# Binder design review: Probable chemoreceptor glutamine deamidase CheD, from Chloroflexota

Target sequence: MRAEQENVVVGLGEIKITKDPQVVLTCLGLGSCIGLAAYDPVTRVAAMAHIVLPADKGTTGHSQSPAKYANTAIPALLQEMKAHGGTLGRIVVKLAGGARMSLAAGLDSIFKIGEQNVAATTEALKAAGIRVAASDTGGEQGRTMKLYTESGQVTVVTAGTKTNEL

Starting binder sequence: MRIKDYVVRIRFYDDPGNGPLVDIIISKRKEDGSEEFLIHVVVDGEDVKTLEEAEKAARRIVEVLER

Predicted complex (target, then binder):
């Protein structure tokens, strides 16, 4: 009777992992950023990354925040999932975000980071041998993504009212 | 800066692996004076070099949010 779902916000450039069925992992305000939800339905290990930029190109040799970049966040997230009982062959990944925010002439070039994030995230998952089970990426709309640890359900709320199940 | 009920924060920075970038962070100002985070958009600092240009981009994002 006193069970409550707890929203746990995954901040910019963060990765969070949980097995607590009361937790809902949430990426708020995905514009150009990618929300990556990963779930092992057997062990119920849930993880989420809030990816900001397409690549850490290694200019310093050390990333201050590996979760910030698509190419480093995905290996880090998968390693953490394995440490908590996840198995690569069972992990289901779903994506949201990567919006361009405007396709209007004259401004489309300045909003290109979103599509670069989609491409980089897709490539990093392919390199890890992980198939994307569903996605809600691109377009012009901001999104909030939730991953329900209890079930593995992923929902996306698009600015303006619609909730979609992925 | 502010656009209608939105609070807009703009930050120019240089990311080691990605070069010059601009963060545009938009929140909704509530009646109690608090802010509700709405969206974070990163734009390329090679394409947006001045505060005036970043403000134009932010106004476009607000237009999208209000559709």
């Amino acid at each position: 009777m006193r069970a409550e779902q707890e929203n746990v916000v995954v901040g910019l450039g963060e990765i969070k992992i949980t097995k607590d069925p009361q937790v809902v992992l949430t990426c708020l305000g995905l514009g150009s950023c990618i929300g990556l939800a990963a779930y092992d339905p057997v062990t119920r290990v849930a993880a989420m990354a809030h990816i900001v930029l397409p690549a850490d190109k290694g200019t310093t040799g050390h990333s201050q925040s590996p979760a910030k970049y698509a190419n480093t966040a995905i290996p880090a997230l998968l390693q953490e999932m394995k440490a908590h009982g996840g198995t690569l062959g069972r992990i289901v990944v779903k994506l949201a975000g990567g919006a361009r925010m405007s396709l209007a002439a004259g401004l489309d070039s300045i909003f290109k980071i979103g599509e670069q994030n989609v491409a980089a995230t897709t490539e990093a998952l392919k390199a890890a041998g992980i198939r994307v089970a569903a996605s809600d990426t691109g377009g012009e709309q901001g999104r909030t993504m939730k991953l329900y640890t209890e079930s593995g359900q992923v929902t996306v709320v698009t600015a303006g009212t619609k909730t979609n199940e992925l | 800066m502010r656009i209608k009920d939105y609070v807009v924060r703009i930050r120019f920075y240089d990311d080691p692996g990605n070069g010059p970038l601009v963060d545009i962070i938009i929140s909704k100002r509530k009646e109690d004076g608090s802010e509700e985070f709405l969206i974070h958009v990163v734009v390329d600092g090679e394409d947006v070099k001045t505060l005036e240009e970043a403000e134009k981009a932010a106004r476009r994002i607000v237009e999208v949010l209000e559709r």

No binding has been measured for any design here: the structures, the contacts and the outcomes all come from computation.

## Strand 2 and the start of helix 1

The first variant carried one substitution, D15→Y on the binder's strand 2, and it was predicted to diminish binding severely compared with the starting design, the first incumbent. D15 had formed a salt bridge with the target's K68, hydrogen-bonded to its Y69 and packed against L53 and Y69. With tyrosine, the model could no longer place residue 15 reliably. The likely reason is charge: tyrosine has no acid to pair with K68. The incumbent stood.

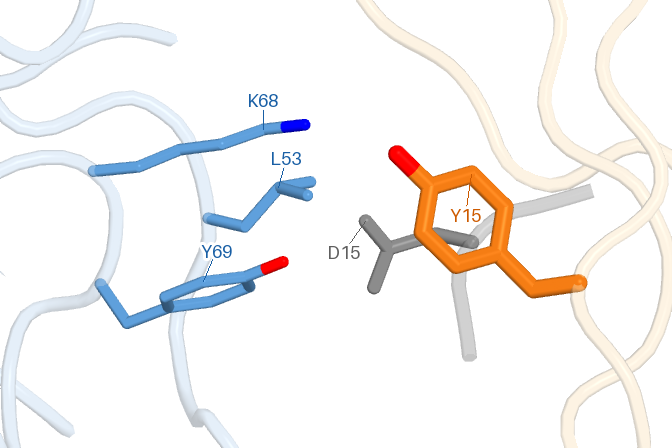
Close-up of D15→Y laid onto the earlier design's pose, with the old side chain gray, the new one orange and target residues L53, K68 and Y69 blue. Throughout, dashed lines are the polar contacts of just the one model drawn; the discussion ignores those that don't recur across predictions.

The next variant, A57→V on helix 1, came out level with the incumbent in the prediction, which was therefore kept. A57 had packed on the target's F111; valine packed on both F111 and I110. The slightly larger hydrophobic side chain gained a neighbor, but that extra contact brought no computed advantage.

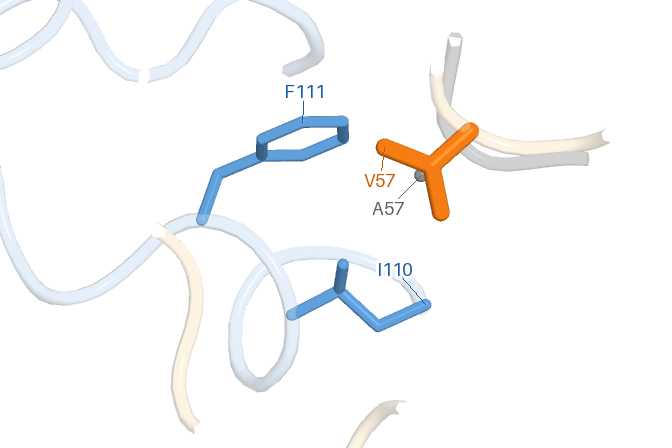
Close-up of A57→V beside target residues I110 and F111.

## The middle of strand 4

Two substitutions on strand 4 came together, H40→Q and V43→A, and the pair was less likely to bind, by the model. H40 had packed on the target's L12 and C33; Q40 kept only L12, and its backbone pairing moved from G29 and G31 to S32. A43 lost most of V43's packing on I110 and F111. Lost hydrophobic contact at both positions may explain the result, though the two effects cannot be separated. Neither substitution was carried forward.

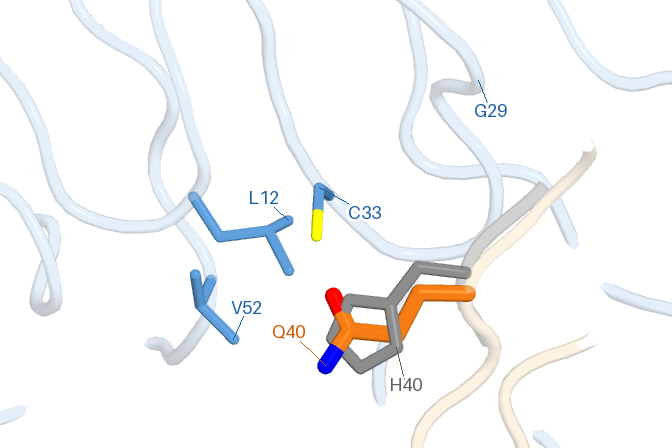
Close-up of H40→Q with target residues L12, G29, C33 and V52.

P16→K, in the loop after strand 2, was paired with V41→A on strand 4. This variant is expected to be a much weaker binder, and the incumbent remained unchanged. P16 had only grazed the target's T59, whereas V41 had packed on M101 and F111. Neither new residue was placed with confidence. Alanine offers less hydrophobic surface than valine, which may have contributed, but the pair leaves the blame unassigned.

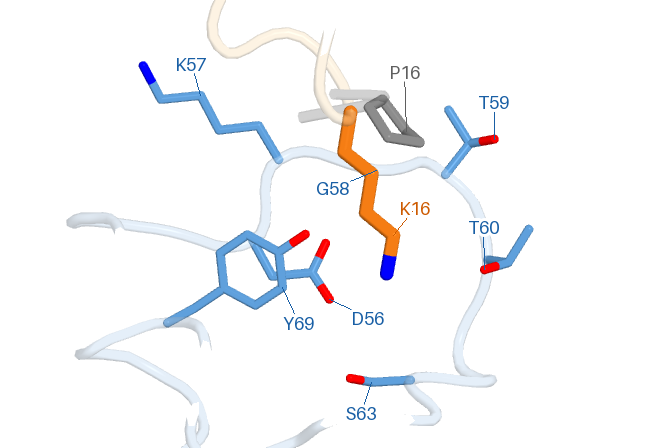
Close-up of P16→K with target residues D56, K57, G58, T59, T60, S63 and Y69.

## Helix 1 and the outer end of strand 4

I61→R, alone on helix 1, was computed to be unfavorable, so isoleucine stayed. I61 had packed on the target's M101 and F111. R61 kept M101, lost F111 and gained side-chain hydrogen bonds to the backbone of R100 and E140. Those new bonds did not compensate in the prediction, perhaps because a charged side chain suits this hydrophobic site poorly. Packing by the binder's I39, V43 and D47 also thinned.

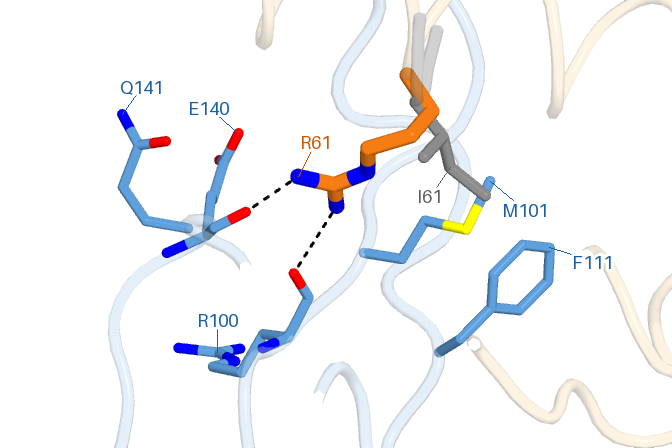
Close-up of I61→R with target residues R100, M101, F111, E140 and Q141.

The variant joining L38→R and I39→L on strand 4 came out behind the incumbent in the prediction and was set aside. Residue 38 made only slight contact with the target's G29 before and after. At 39, isoleucine's packing on G31 and M101 gave way to a looser scatter of light contacts, and F37 lost its packing on L28 and G29. The altered shape at 39 may have disturbed this edge, but the pairing prevents a firm assignment.

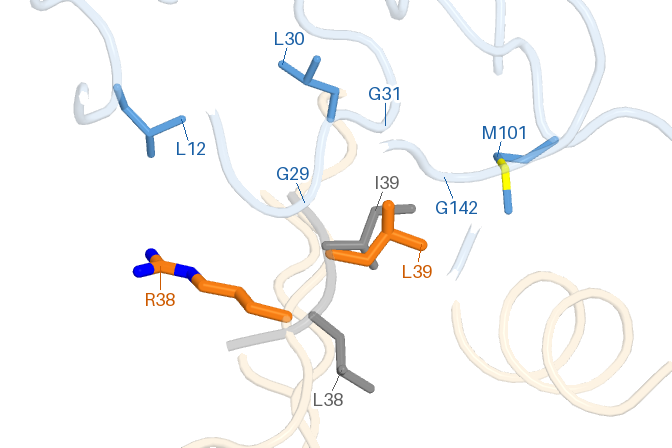
Close-up of L38→R and I39→L with target residues L12, G29, L30, G31, M101 and G142.

## Positions 40 and 60

H40→F on strand 4 and R60→H on helix 1 were introduced together, and the variant is expected to be a stronger binder than the incumbent. F40 kept the target's L12 and C33 and added V52, while its backbone paired with S32 as well as G29 and G31. H60 gave up R60's hydrogen bond to S102 and its packing on S102 and L107, packing on A104 instead. Phenylalanine's larger hydrophobic surface is a plausible contributor, but the pair shares the credit. Both substitutions were carried into the new incumbent.

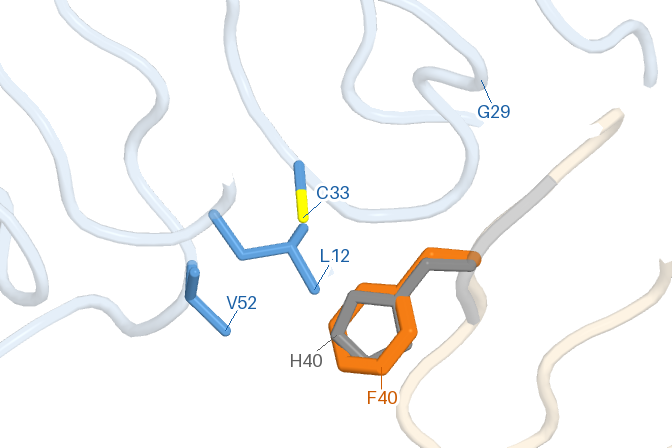
Close-up of H40→F with target residues L12, G29, C33 and V52.

Next, F40→V was combined with A57→I on helix 1. The prediction put this variant on a par with the incumbent, which kept F40 and A57. V40 lost the packing on the target's L12, C33 and V52, along with the backbone bond to S32. I57, in turn, packed on I110 and F111, where A57 had made only light contact. New hydrophobic contact at 57 may have offset the loss at 40; the variant cannot show whether it did.

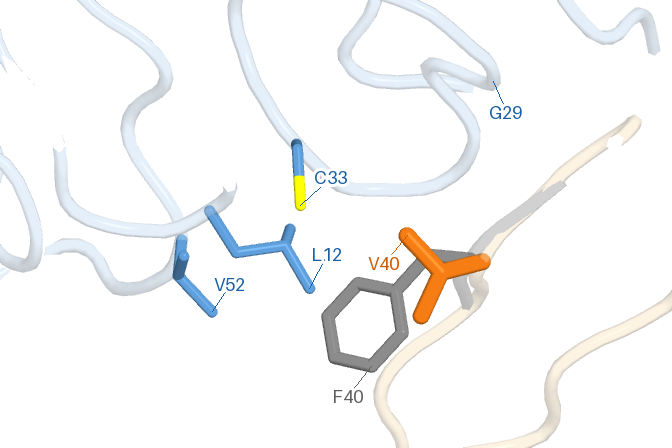
Close-up of F40→V with target residues L12, G29, C33 and V52.

## The loops at 47 and 17

D47→K, in the loop after strand 4, was predicted to boost binding, and K47 joined the incumbent. D47 had packed on the target's I110; K47 packed on I110 and S109, and the neighboring D44 now packed on I110 too. Lysine's longer side chain may account for the wider contact.

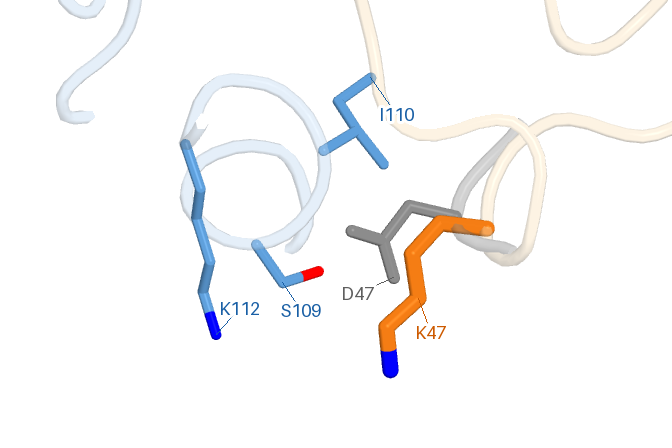
Close-up of D47→K with target residues S109, I110 and K112.

G17→I, in the loop before strand 3, was computed to be neither better nor worse than the incumbent, so glycine was retained. G17 had barely met the target's A55 and K57, while I17 packed on T59 and Y69. Elsewhere, N18 lost its side-chain hydrogen bond to the backbone of A55, and F40 lost its packing on V52. The added hydrophobic contact may simply have been balanced by those losses.

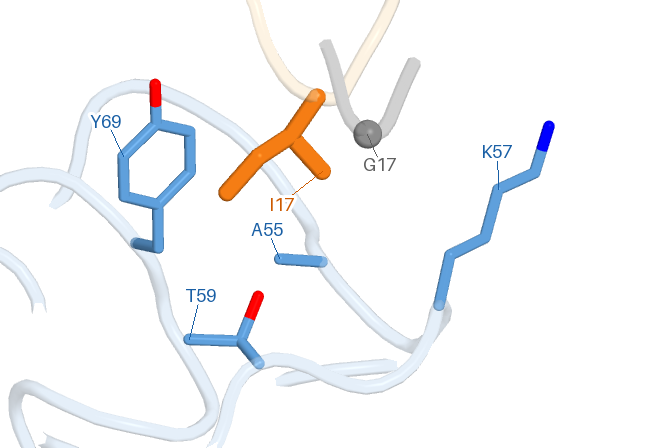
Close-up of G17→I with target residues A55, K57, T59 and Y69.

## Position 39 and the neighborhood of 13 and 57

I39→T, a single substitution on strand 4, was computed to be favorable, and threonine entered the incumbent. I39 had packed on the target's G31 and M101. T39 kept M101 and gained a side-chain hydrogen bond to the backbone of G29, which isoleucine's nonpolar side chain could not make. D44 also regained its salt bridge with K112. There were costs: F40's backbone bonds to G29 and G31 disappeared, as did R67's salt bridge with E140.

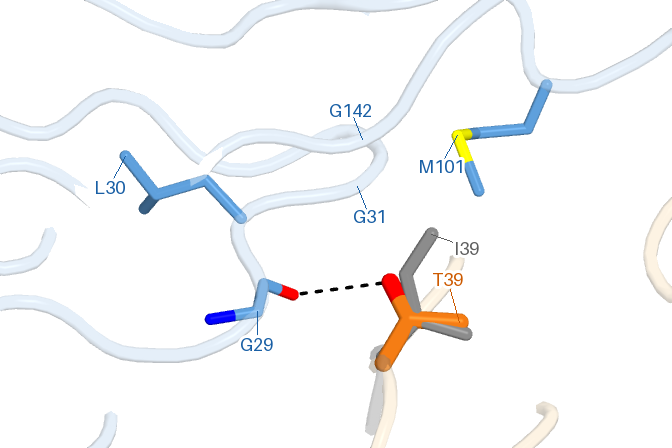
Close-up of I39→T with target residues G29, L30, G31, M101 and G142.

Y13→L on strand 2 was tried with A57→V on helix 1, and the combination is expected to be a weaker binder. Y13 had only brushed the target's L53, and L13 held no steady contact at all. V57 again packed on I110 and F111. Since A57→V had made no difference alone in the starting design, Y13→L is a suspect, but the background had changed and the contacts do not settle it. The incumbent kept both original residues.

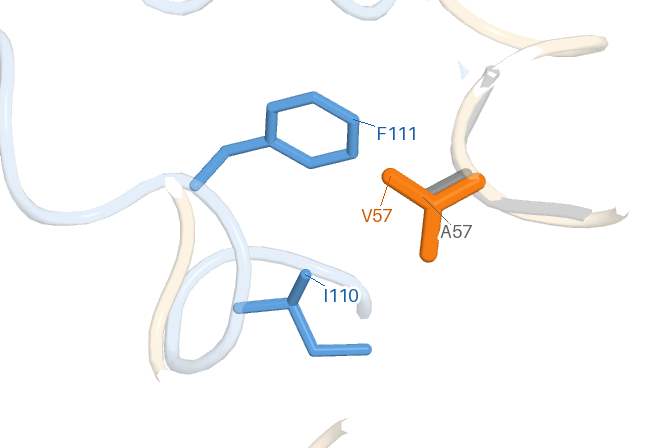
Close-up of A57→V with target residues I110 and F111.

## Helix 1 at 64, strand 4 at 42 and 44

V64→Y on helix 1 left the variant far less likely to bind, by the model, and valine stayed. V64 had packed on the target's M101, S102, L103 and Q141. Y64 kept L103 and Q141 and added E140, but lost M101 and S102, while H60 lost F111. Tyrosine's bulk is the likeliest problem at a site that a compact side chain had filled.

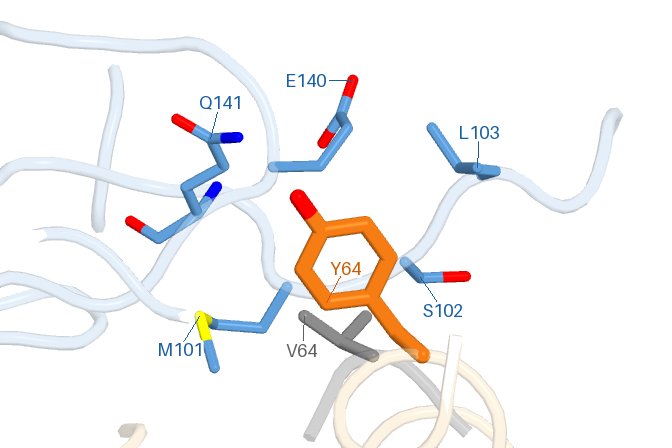
Close-up of V64→Y with target residues M101, S102, L103, E140 and Q141.

V42→L and D44→N, both on strand 4, arrived together and fell far behind the incumbent in the prediction. L42 kept its backbone bond to the target's S32 and its packing on I113, and also reached V52 and L53. N44 lost the salt bridge with K112 and the packing on it, though its side chain bonded to the backbone of S109. Losing the negative charge beside K112 is a reasonable explanation, but L42 cannot be cleared. The incumbent was unchanged.

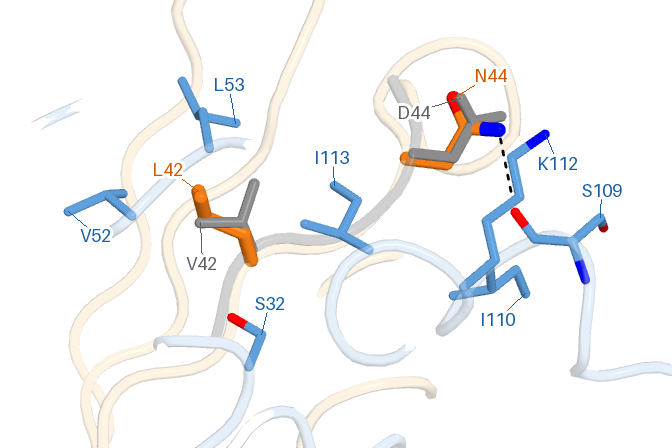
Close-up of V42→L and D44→N with target residues S32, V52, L53, S109, I110, K112 and I113.

## Strand 4 and the loop that follows

With F40→W and K47→V combined, binding was predicted to diminish greatly, and neither substitution was kept. W40 packed only on the target's L12, losing C33 and V52; V47 kept I110 but lost S109. T39 also lost its hydrogen bond to the backbone of G29. Tryptophan may be too large for the space phenylalanine occupied, although the change at 47 could share responsibility.

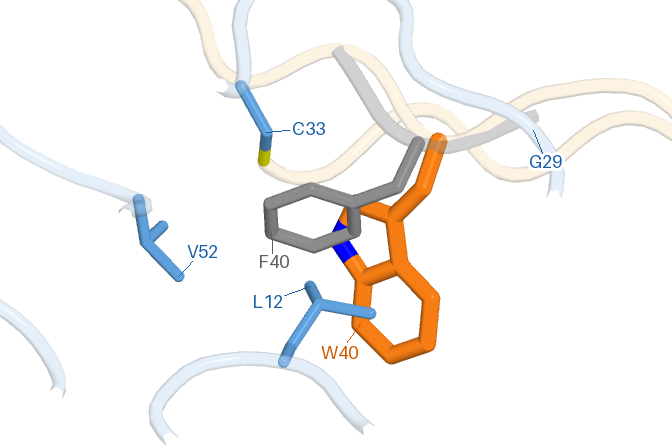
Close-up of F40→W with target residues L12, G29, C33 and V52.

D44→K, tested alone, is expected to be a much weaker binder, so the aspartate remained. D44 had formed a salt bridge with the target's K112. K44 still packed there, touched I113 and hydrogen-bonded to Q116, yet it set one positive charge near another. That repulsion is the simplest explanation.

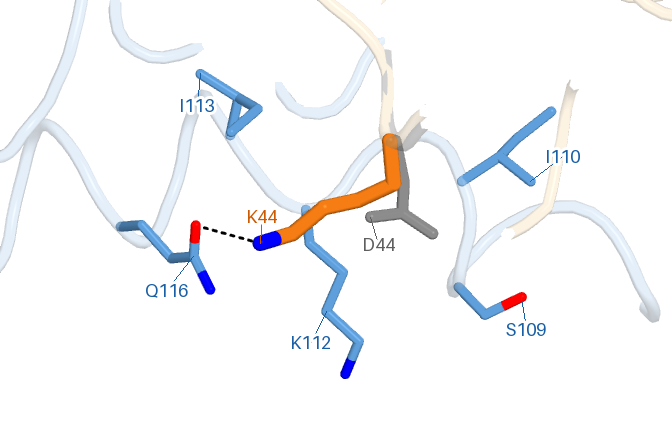
Close-up of D44→K with target residues S109, I110, K112, I113 and Q116.

F37→W on strand 4 and K47→E in the following loop made up another double variant, computed to be strongly unfavorable. W37 kept the target's L28 but lost G29. E47 still packed on S109 and I110 and even gained a hydrogen bond to S109, while T39 lost both its bond to G29 and its packing on M101. The contacts do not show which substitution did the harm. The incumbent retained F37 and K47.

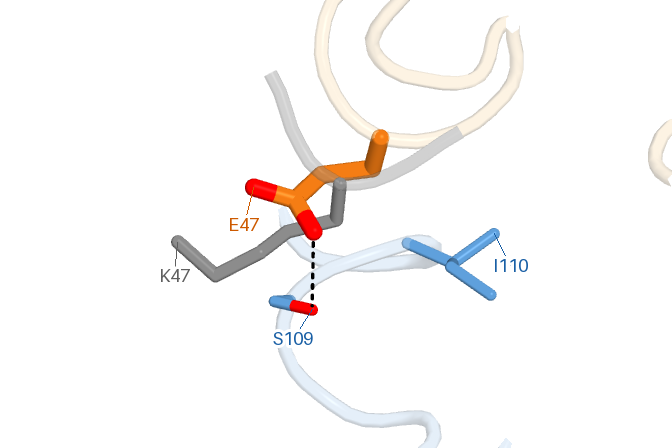
Close-up of K47→E with target residues S109 and I110.

## Strand 3 and the outer face of helix 1

L21→R on strand 3 came out far behind in the prediction, and leucine was kept. L21 had packed on the target's L53; R21 packed on L53 and I113, so contact was not lacking. A charged side chain against these hydrophobic residues is the probable difficulty. F37 also lost its packing on G29.

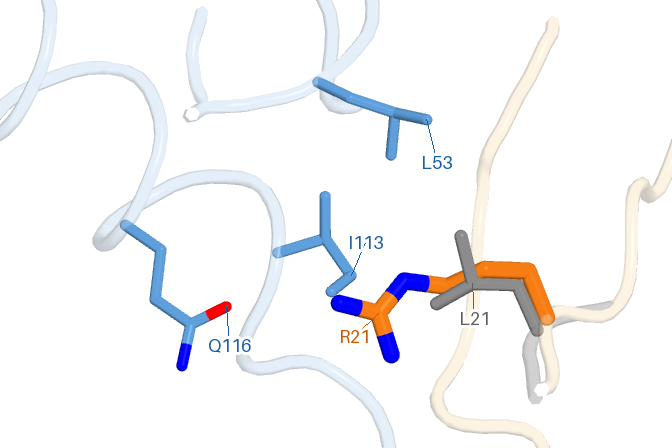
Close-up of L21→R with target residues L53, I113 and Q116.

E63→R on helix 1 was predicted to leave binding essentially unchanged, and the incumbent stood. Residue 63 touched the target's L103 only lightly in either form. Even a reversal of charge may matter little at a position with so little contact.

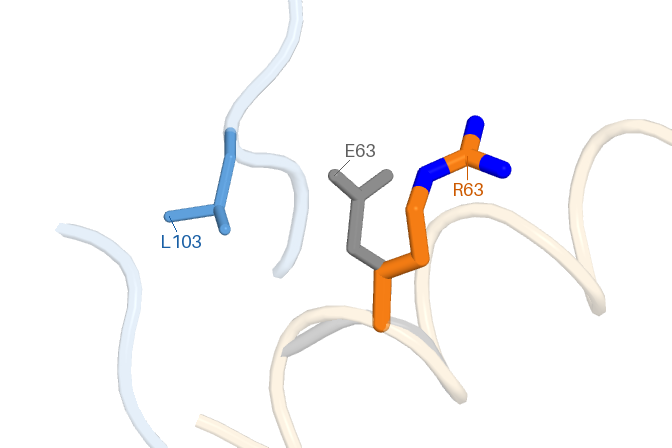
Close-up of E63→R with target residue L103.

## The resulting design

The last incumbent was the overall best, carrying I39→T, H40→F, D47→K and R60→H. It is computed to be a far stronger binder than the starting design.

Final binder sequence: MRIKDYVVRIRFYDDPGNGPLVDIIISKRKEDGSEEFLTFVVVDGEKVKTLEEAEKAARHIVEVLER

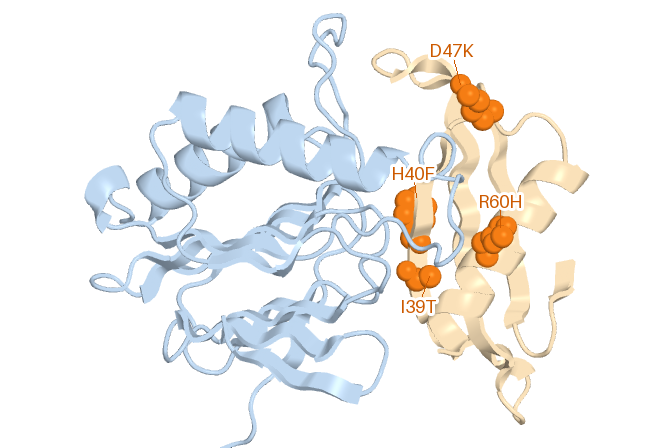
The whole final complex, with the target pale blue, the binder pale orange and the side chains that differ from the start shown as orange spheres.

## What this target wants from a binder

The predictions favor acids at two binder positions: D15, facing the target's K68, and D44, facing K112. Replacing D15 with tyrosine or D44 with lysine was heavily penalized in single-substitution variants.

Between them, the predictions favor hydrophobic side chains of fitting size. L21 beside L53 and I61 beside M101 and F111 should not become arginine, and V64 should not become tyrosine. F37, V41, V42 and V43 also line the interface, but were altered only in pairs, so their individual importance is less certain.

At 39, threonine was favored over isoleucine, consistent with its bond to the backbone of G29. At 40, phenylalanine is a sound choice, though it arrived with H60, and valine paired with I57 did equally well. At 47, lysine was favored over aspartate beside S109 and I110; valine and glutamate there appeared only in losing pairs. Positive charge is therefore not a fault everywhere near K112, only at 44 on this evidence.

Positions 17 and 63 tolerated their single substitutions, as did 57 in the starting design. More contact at 17 or 57 brought no predicted gain by itself, so the predictions favor matching charge and size over merely adding contacts.